# Mutating a minibinder against a Microbacterium tail assembly chaperone

The target is a tail assembly chaperone from Microbacterium, or possibly one domain of it.

Target sequence: MIDIDAGIAKARARAEKRETVVQPVIFNDAQIGVKMTAMSDDDWRAYTLLHPPREAVRLDLNAATNLDSAVREYQGVVLVDGDESDDLLATNADGETVYRWPEVYDTLSRQDRENLAFALWMIHDSWYQEALKTAGKARTGSPQS

Starting minibinder: MKDEAKKQIYRAMEGLLELGLPSKIARNYIDSAAAGVADEDWDEELDEAVEKFYETLEELDKV

The predicted pose of the binder on its target:
């Protein structure tokens, strides 16, 4: 029997949980963390439509998203270094708040950019893969791997 | 989640195999993610899992 109330409650709890990743990169000759927090599933779907995949990039095609521009334009990125953090918000000469993540991103190595692309994909996709494995285990009882 | 960094590495290993990315890229990602984990959080279970993942990547390269 399908329990609609329990199913809705579980779905709402999952939707409220925001997965995070702290991806190490080299910035200013030092290792720092780049913290990214997942969007909701609906927001992520809308966001990926703004970043269509590059034709020749395998990771983009697998993700159906230009992961390079998606990372560069990603909102809410926080740099972390131990107990210190920087939300990358600064005030310009006109008194306006400026978000400086794209400026930092543009200094990173190609390898760090690729790692960030995978990390961004991972926090938006991995919950479903985990759920499929859990459901498969309950049915088969003997996962291959 | 108390062991977020460790959980991230387990998720990454699964995702890298599922996507079928080249083994060199997969290893580079795990090496980078591992560098972000404090030494005291890198327990024996995680170490064995990562070693097994690297062995799996080497076997896939042979085929």
């Amino acid at each position: 029997m399908i329990d609609i109330d329990a199913g809705i409650a579980k779905a709402r709890a999952r939707a409220e949980k925001r997965e995070t990743v702290v991806q190490p990169v080299i910035f200013n000759d030092a290792q720092i963390g780049v913290k990214m927090t997942a969007m909701s599933d609906d927001d992520w779907r809308a966001y990926t439509l703004l970043h269509p995949p590059r034709e020749a990039v395998r990771l983009d095609l697998n993700a159906a998203t230009n992961l390079d521009s998606a990372v560069r334009e990603y909102q809410g990125v926080v740099l972390v270094d131990g107990d210190e953090s920087d939300d990358l918000l600064a005030t310009n000469a006109d008194g306006e708040t400026v978000y400086r993540w794209p400026e930092v991103y543009d200094t990173l190595s190609r390898q760090d950019r690729e790692n960030l692309a995978f990390a961004l994909w991972m926090i938006h996709d991995s919950w479903y893969q985990e759920a499929l494995k859990t459901a498969g285990k309950a049915r088969t009882g003997s996962p291959q791997s | 989640m108390k062991d977020e960094a460790k959980k991230q590495i387990y998720r990454a290993m699964e995702g890298l195999l599922e996507l079928g990315l080249p083994s060199k890229i997969a290893r580079n990602y795990i090496d980078s993610a591992a560098a972000g984990v404090a030494d005291e959080d890198w327990d024996e279970e995680l170490d064995e899992a990562v070693e097994k993942f690297y062995e799996t990547l080497e076997e896939l390269d042979k085929v």

Every structure and outcome here is a computational prediction, and none comes from a binding assay.

## Tyr29 to Trp

What does a larger aromatic ring do in the binder's second helix?

Prediction: Tyr29 to Trp underperforms the starting design in silico. Neither version is placed reliably on the target, so contacts cannot explain the difference. The starting sequence remains the working design.

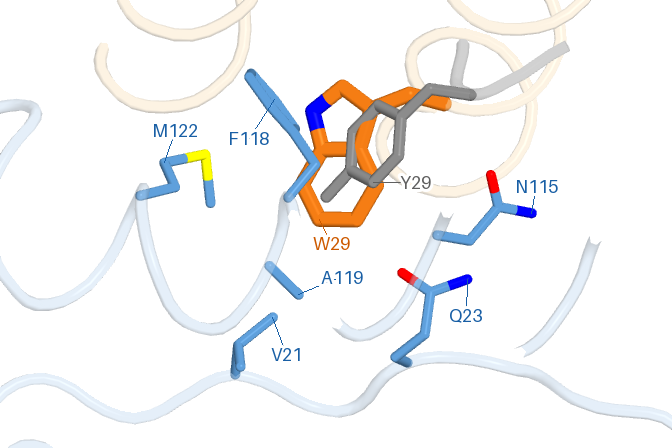
Tyr29 to Trp, with the old side chain in gray, the new one in orange, and target residues including Gln23, Phe118 and Met122 in blue. Dashes in these pictures mark polar contacts in a single prediction; the text follows the consensus of the predictions, so the two can differ.

## Ala12 to Ser, Leu16 to Gln and Ser32 to Pro

What about two polar side chains in the first helix and a proline in the second?

Prediction: This mutant is inferior by the score, and its position on the target is just as uncertain. Proline tends to disrupt helices, but the loss cannot be assigned to any one mutation.

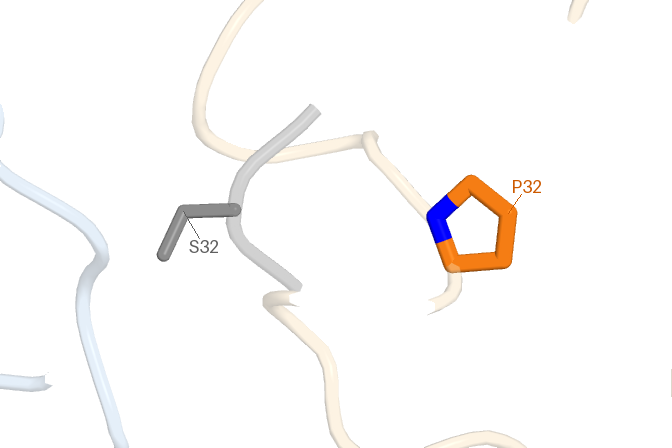
Ser32 to Pro, with the old binder laid onto the new pose and no target residue close enough to draw.

## Gly15 to Phe, Ile25 to Gln and Ala35 to Ser

How does a new ring in the first helix combine with two polar mutations in the second?

Prediction: The trio outperforms the start in silico and becomes the working design. A well-defined complex now emerges. Binder Phe15 rests against target Trp121, Ser126, Gln129 and Glu130. Binder Ser35 hydrogen-bonds to target Gln31 through both side chain and backbone, while binder Gln25 only grazes target Glu114 and Asn115. Added packing and hydrogen bonding may both help, though their shares cannot be separated.

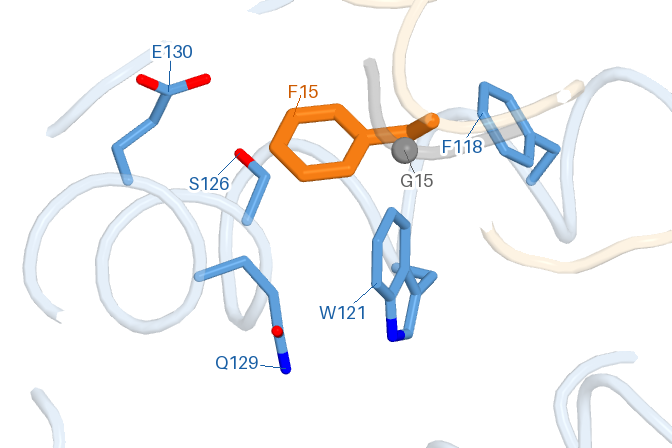
Gly15 to Phe, with target Phe118, Trp121, Ser126, Gln129 and Glu130.

## Leu19 to Gly

What happens when this first-helix position loses its side chain?

Prediction: Leu19 to Gly is inferior to the working design by the score. Binder Leu19 lies against target Trp121, and with glycine the complex becomes uncertain. Lost hydrophobic contact and a more flexible helix are both plausible causes.

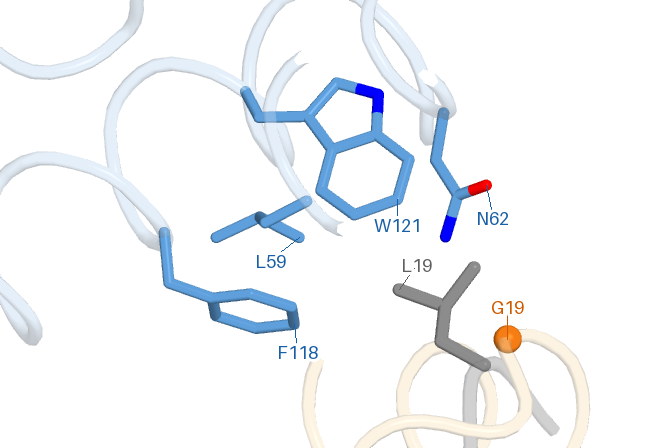
Leu19 to Gly, with target Leu59, Asn62, Phe118 and Trp121.

## Ser32 to Val

How does a small hydrophobic side chain compare with serine in the second helix?

Prediction: In silico, Ser32 to Val underperforms. Binder Ser32 hydrogen-bonds to target Gln23 and the backbone of target Pro24. Valine has no hydroxyl for those bonds, which may be why the mutant finds no dependable placement.

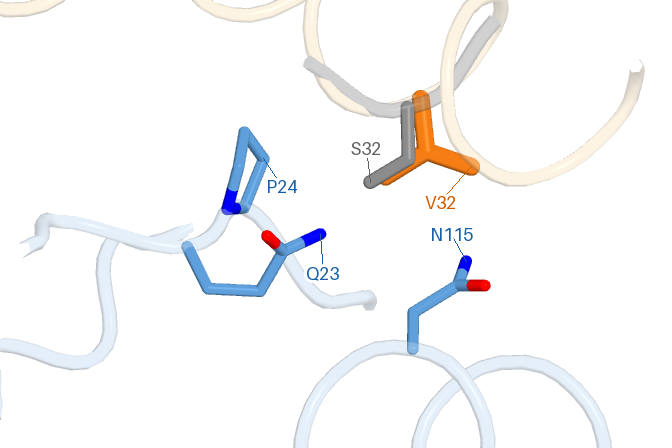
Ser32 to Val, with target Gln23, Pro24 and Asn115.

## Gly20 to Trp

What does a bulky residue do in the loop between the first two helices?

Prediction: By the score, Gly20 to Trp is inferior. The backbone of binder Gly20 hydrogen-bonds to target Arg58, whereas the mutant has no clear binding mode. Glycine permits backbone angles that other residues resist, so tryptophan may strain the turn.

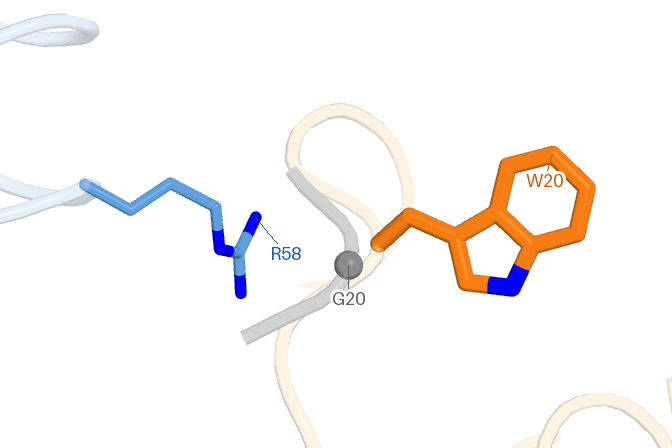
Gly20 to Trp, with target Arg58.

## Leu19 to Phe

How does an aromatic ring fare in place of this first-helix leucine?

Prediction: Leu19 to Phe underperforms in silico. The new ring still meets target Trp121, but other contacts shift. Binder Phe15 trades target Gln129 for Asp125, binder Glu18 loses its salt bridge to target Lys133, and binder Ser35 loses its backbone hydrogen bond to target Gln31. Together with the glycine result, this suggests that leucine's size and shape suit the site.

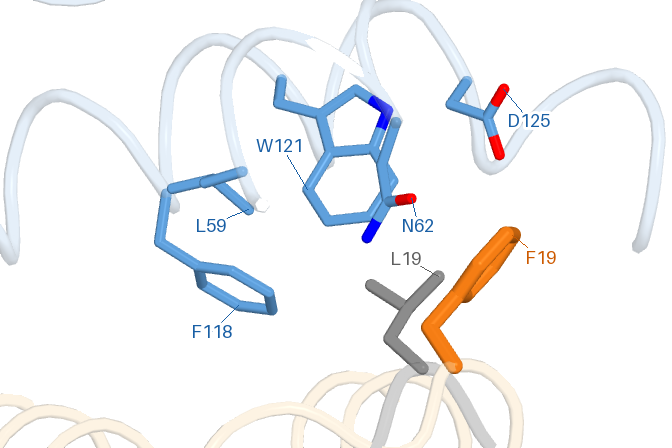
Leu19 to Phe, with target residues including Phe118, Trp121 and Asp125.

## Arg11 to His, Ala12 to Val and Phe15 to Lys

What follows from changing three first-helix positions at once?

Prediction: The mutant is far inferior by the score. In the working design, binder Arg11 forms a salt bridge with target Glu19 and a hydrogen bond with target Ser126. Binder Ala12 brushes target Phe118 and Met122, and binder Phe15 covers the patch around target Trp121. The mutant no longer docks convincingly. It changes charge, bulk and aromatic packing together, so no single cause stands out.

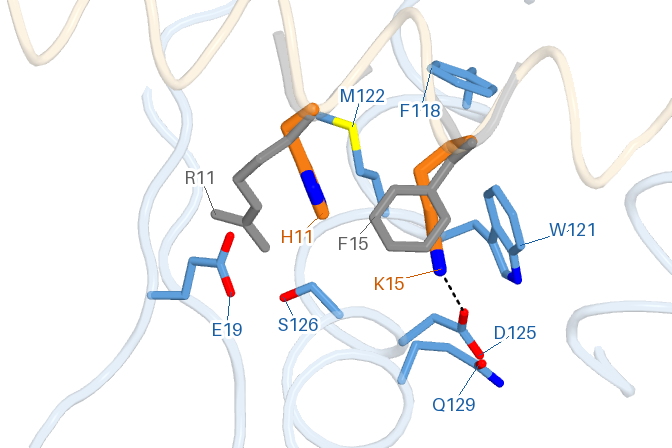
Phe15 to Lys and Arg11 to His, with target residues including Glu19, Trp121 and Ser126.

## Ser32 to Asn

What if this second-helix position stays polar but grows?

Prediction: Ser32 to Asn underperforms in silico by a wide margin. Serine's hydrogen bonds to target Gln23 and Pro24 give way to an unresolved complex. Asparagine can form hydrogen bonds too, so polarity alone seems insufficient. With valine also losing, the site appears to favor a short side chain carrying a hydroxyl.

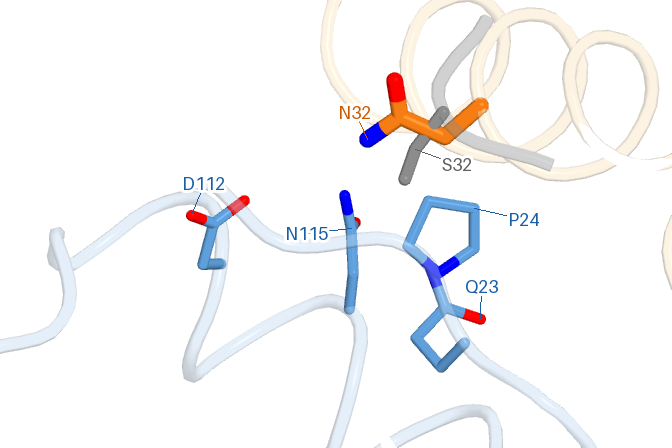
Ser32 to Asn, with target Gln23, Pro24, Asp112 and Asn115.

## Ala33 to Leu

How does a longer hydrophobic side chain fare one step along the second helix?

Prediction: Ala33 to Leu is superior by the score and joins the working design. Alanine skims target Gln23 and Pro24, and leucine extends that light contact to target Val22.

More changes elsewhere. Binder Gln8 gains a hydrogen bond to the backbone of target Val22, and binder Phe15 leaves target Ser126 and Gln129 for Met122 and Asp125. Binder Gly20 loses its bond to target Arg58. The benefit may come from this reseating more than from leucine's own contacts.

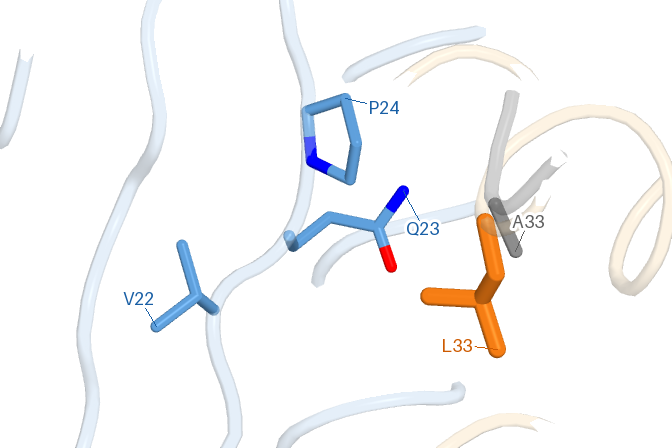
Ala33 to Leu, with target Val22, Gln23 and Pro24.

## Tyr29 to Trp, revisited

What does this second-helix mutation do in the current working design?

Prediction: Tyr29 to Trp now outperforms by a large margin in silico and is carried forward. Like tyrosine, tryptophan hydrogen-bonds to target Gln23 and nestles against target Asn115, Phe118 and Ala119, but its larger ring also reaches target Met122. Binder Asn28 gains packing and a hydrogen bond with target Gln111, and binder Ser32 regains its bond to the backbone of target Pro24.

The same mutation loses in the starting sequence, so the larger ring probably pays off only once the rest of the binder holds it in place.

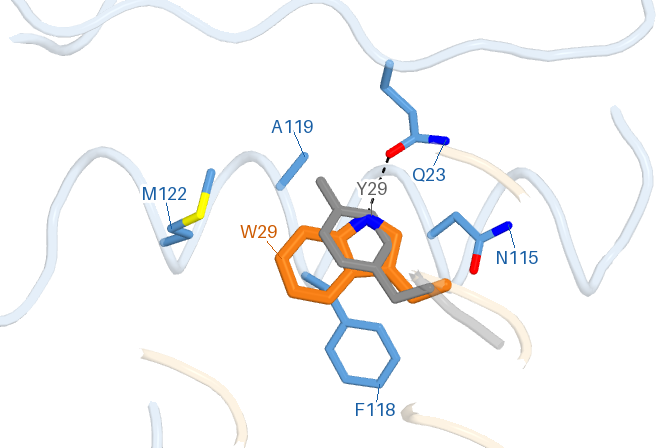
Tyr29 to Trp, with target Gln23, Asn115, Phe118, Ala119 and Met122.

## Gln8 to Lys

What does a positive charge do early in the first helix?

Prediction: Gln8 to Lys proves inferior by the score. Glutamine's hydrogen bond to the backbone of target Val22 disappears. Lysine instead lies along target Glu19 and Val21, forms a salt bridge with that glutamate and hydrogen-bonds to the backbone of target Thr20. These contacts look favorable and do not explain the loss.

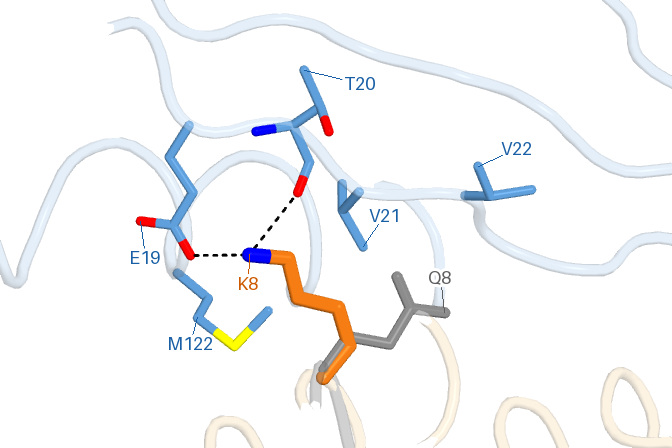
Gln8 to Lys, with target Glu19, Thr20, Val21, Val22 and Met122.

## Ala12 to Val

How does this first-helix mutation behave on its own?

Prediction: Ala12 to Val underperforms heavily in silico. Alanine only just reaches target Met122, while valine presses against it. Closer contact need not mean a better fit: the branched side chain may crowd the interface, and valine is less suited to helices than alanine.

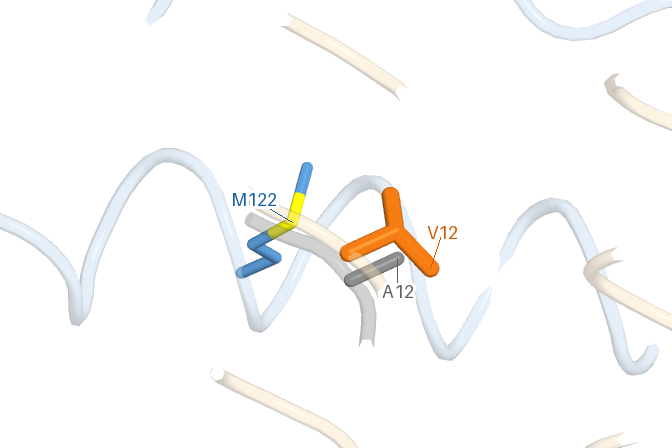
Ala12 to Val, with target Met122.

## Arg11 to Glu, Glu18 to Leu and Lys24 to Ser

What comes of reversing one charge and removing two others across the first two helices?

Prediction: The combination is inferior by the score. Binder Arg11 pairs with target Glu19, leans on target Met122 and hydrogen-bonds to the target backbone at Met122 and Asp125. Glutamate instead puts a negative charge beside target Glu19. Binder position 18 swaps a hydrogen bond to target Ser126 for packing against target Gln129, while position 24 makes no lasting contact either way. Charge repulsion is a likely contributor, though it is not tested alone.

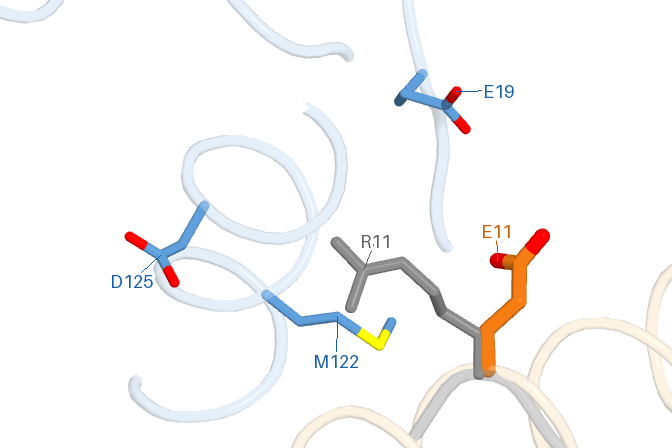
Arg11 to Glu, with target Glu19, Met122 and Asp125.

## Lys24 to Ser

What does this second-helix mutation contribute by itself?

Prediction: Lys24 to Ser is about level with the working design by the score and is not kept. Neither side chain engages the target consistently. This suggests that the previous loss comes from binder position 11, position 18 or both.

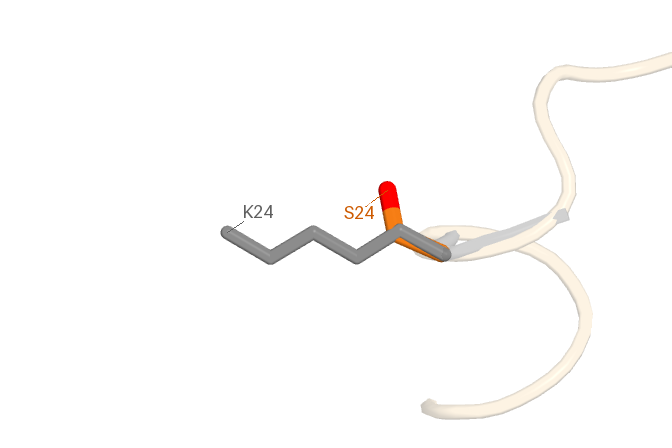
Lys24 to Ser, with no target residue close enough to draw.

## Lys7 to Ser

And what does the same swap do in the first helix?

Prediction: In silico, Lys7 to Ser roughly ties, so the working design stands. Neither residue holds a persistent contact with the target, which fits the lack of change.

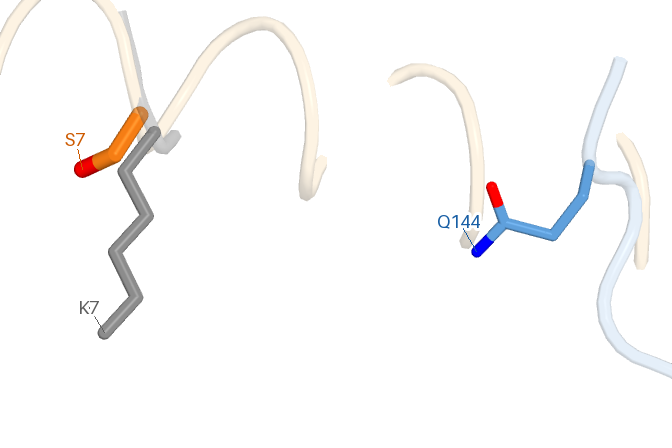
Lys7 to Ser, with target Gln144.

## The final design

The best design carries Gly15 to Phe, Ile25 to Gln, Tyr29 to Trp, Ala33 to Leu and Ala35 to Ser. It is far superior to the start by the score, and its interface is predicted with confidence.

Final sequence: MKDEAKKQIYRAMEFLLELGLPSKQARNWIDSLASGVADEDWDEELDEAVEKFYETLEELDKV

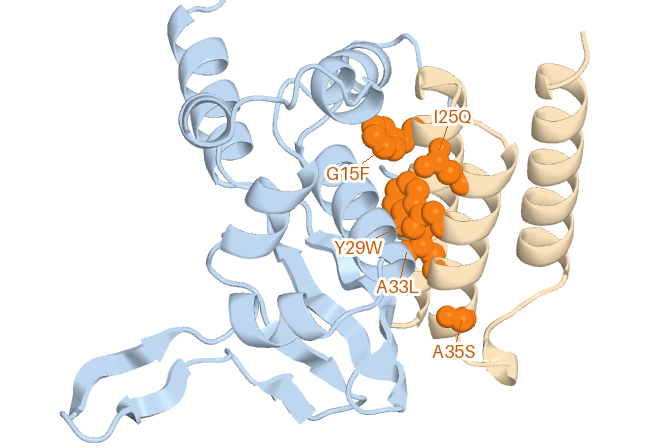
The whole final complex, with the target in pale blue, the binder in pale orange and the side chains that differ from the start as orange spheres.

## What this target wants from a binder

The predictions favor a hydrophobic center over target Phe118, Trp121 and Met122. The binder supplies it with aromatic Phe15 and Trp29, supported by Leu19, Leu21 and Gln25. Tryptophan helps in a design that is already well seated, and binder Leu33 is favored at the edge.

Polar partners surround that center. Binder Arg11 and Glu14 complement the charges of target Glu19 and Lys133, respectively. Binder Gln8, Glu18, Asn28 and Ser35 hydrogen-bond to target Val22, Ser126, Gln111 and Gln31, in that order, while the small hydroxyl side chain of binder Ser32 suits target Gln23 and Pro24.

On the binder, the predictions argue against valine at 12, glycine or phenylalanine at 19, tryptophan at 20, valine or asparagine at 32, lysine at 8 and probably a negative charge at 11. Positions 7 and 24 each accept lysine or serine with little change in predicted binding.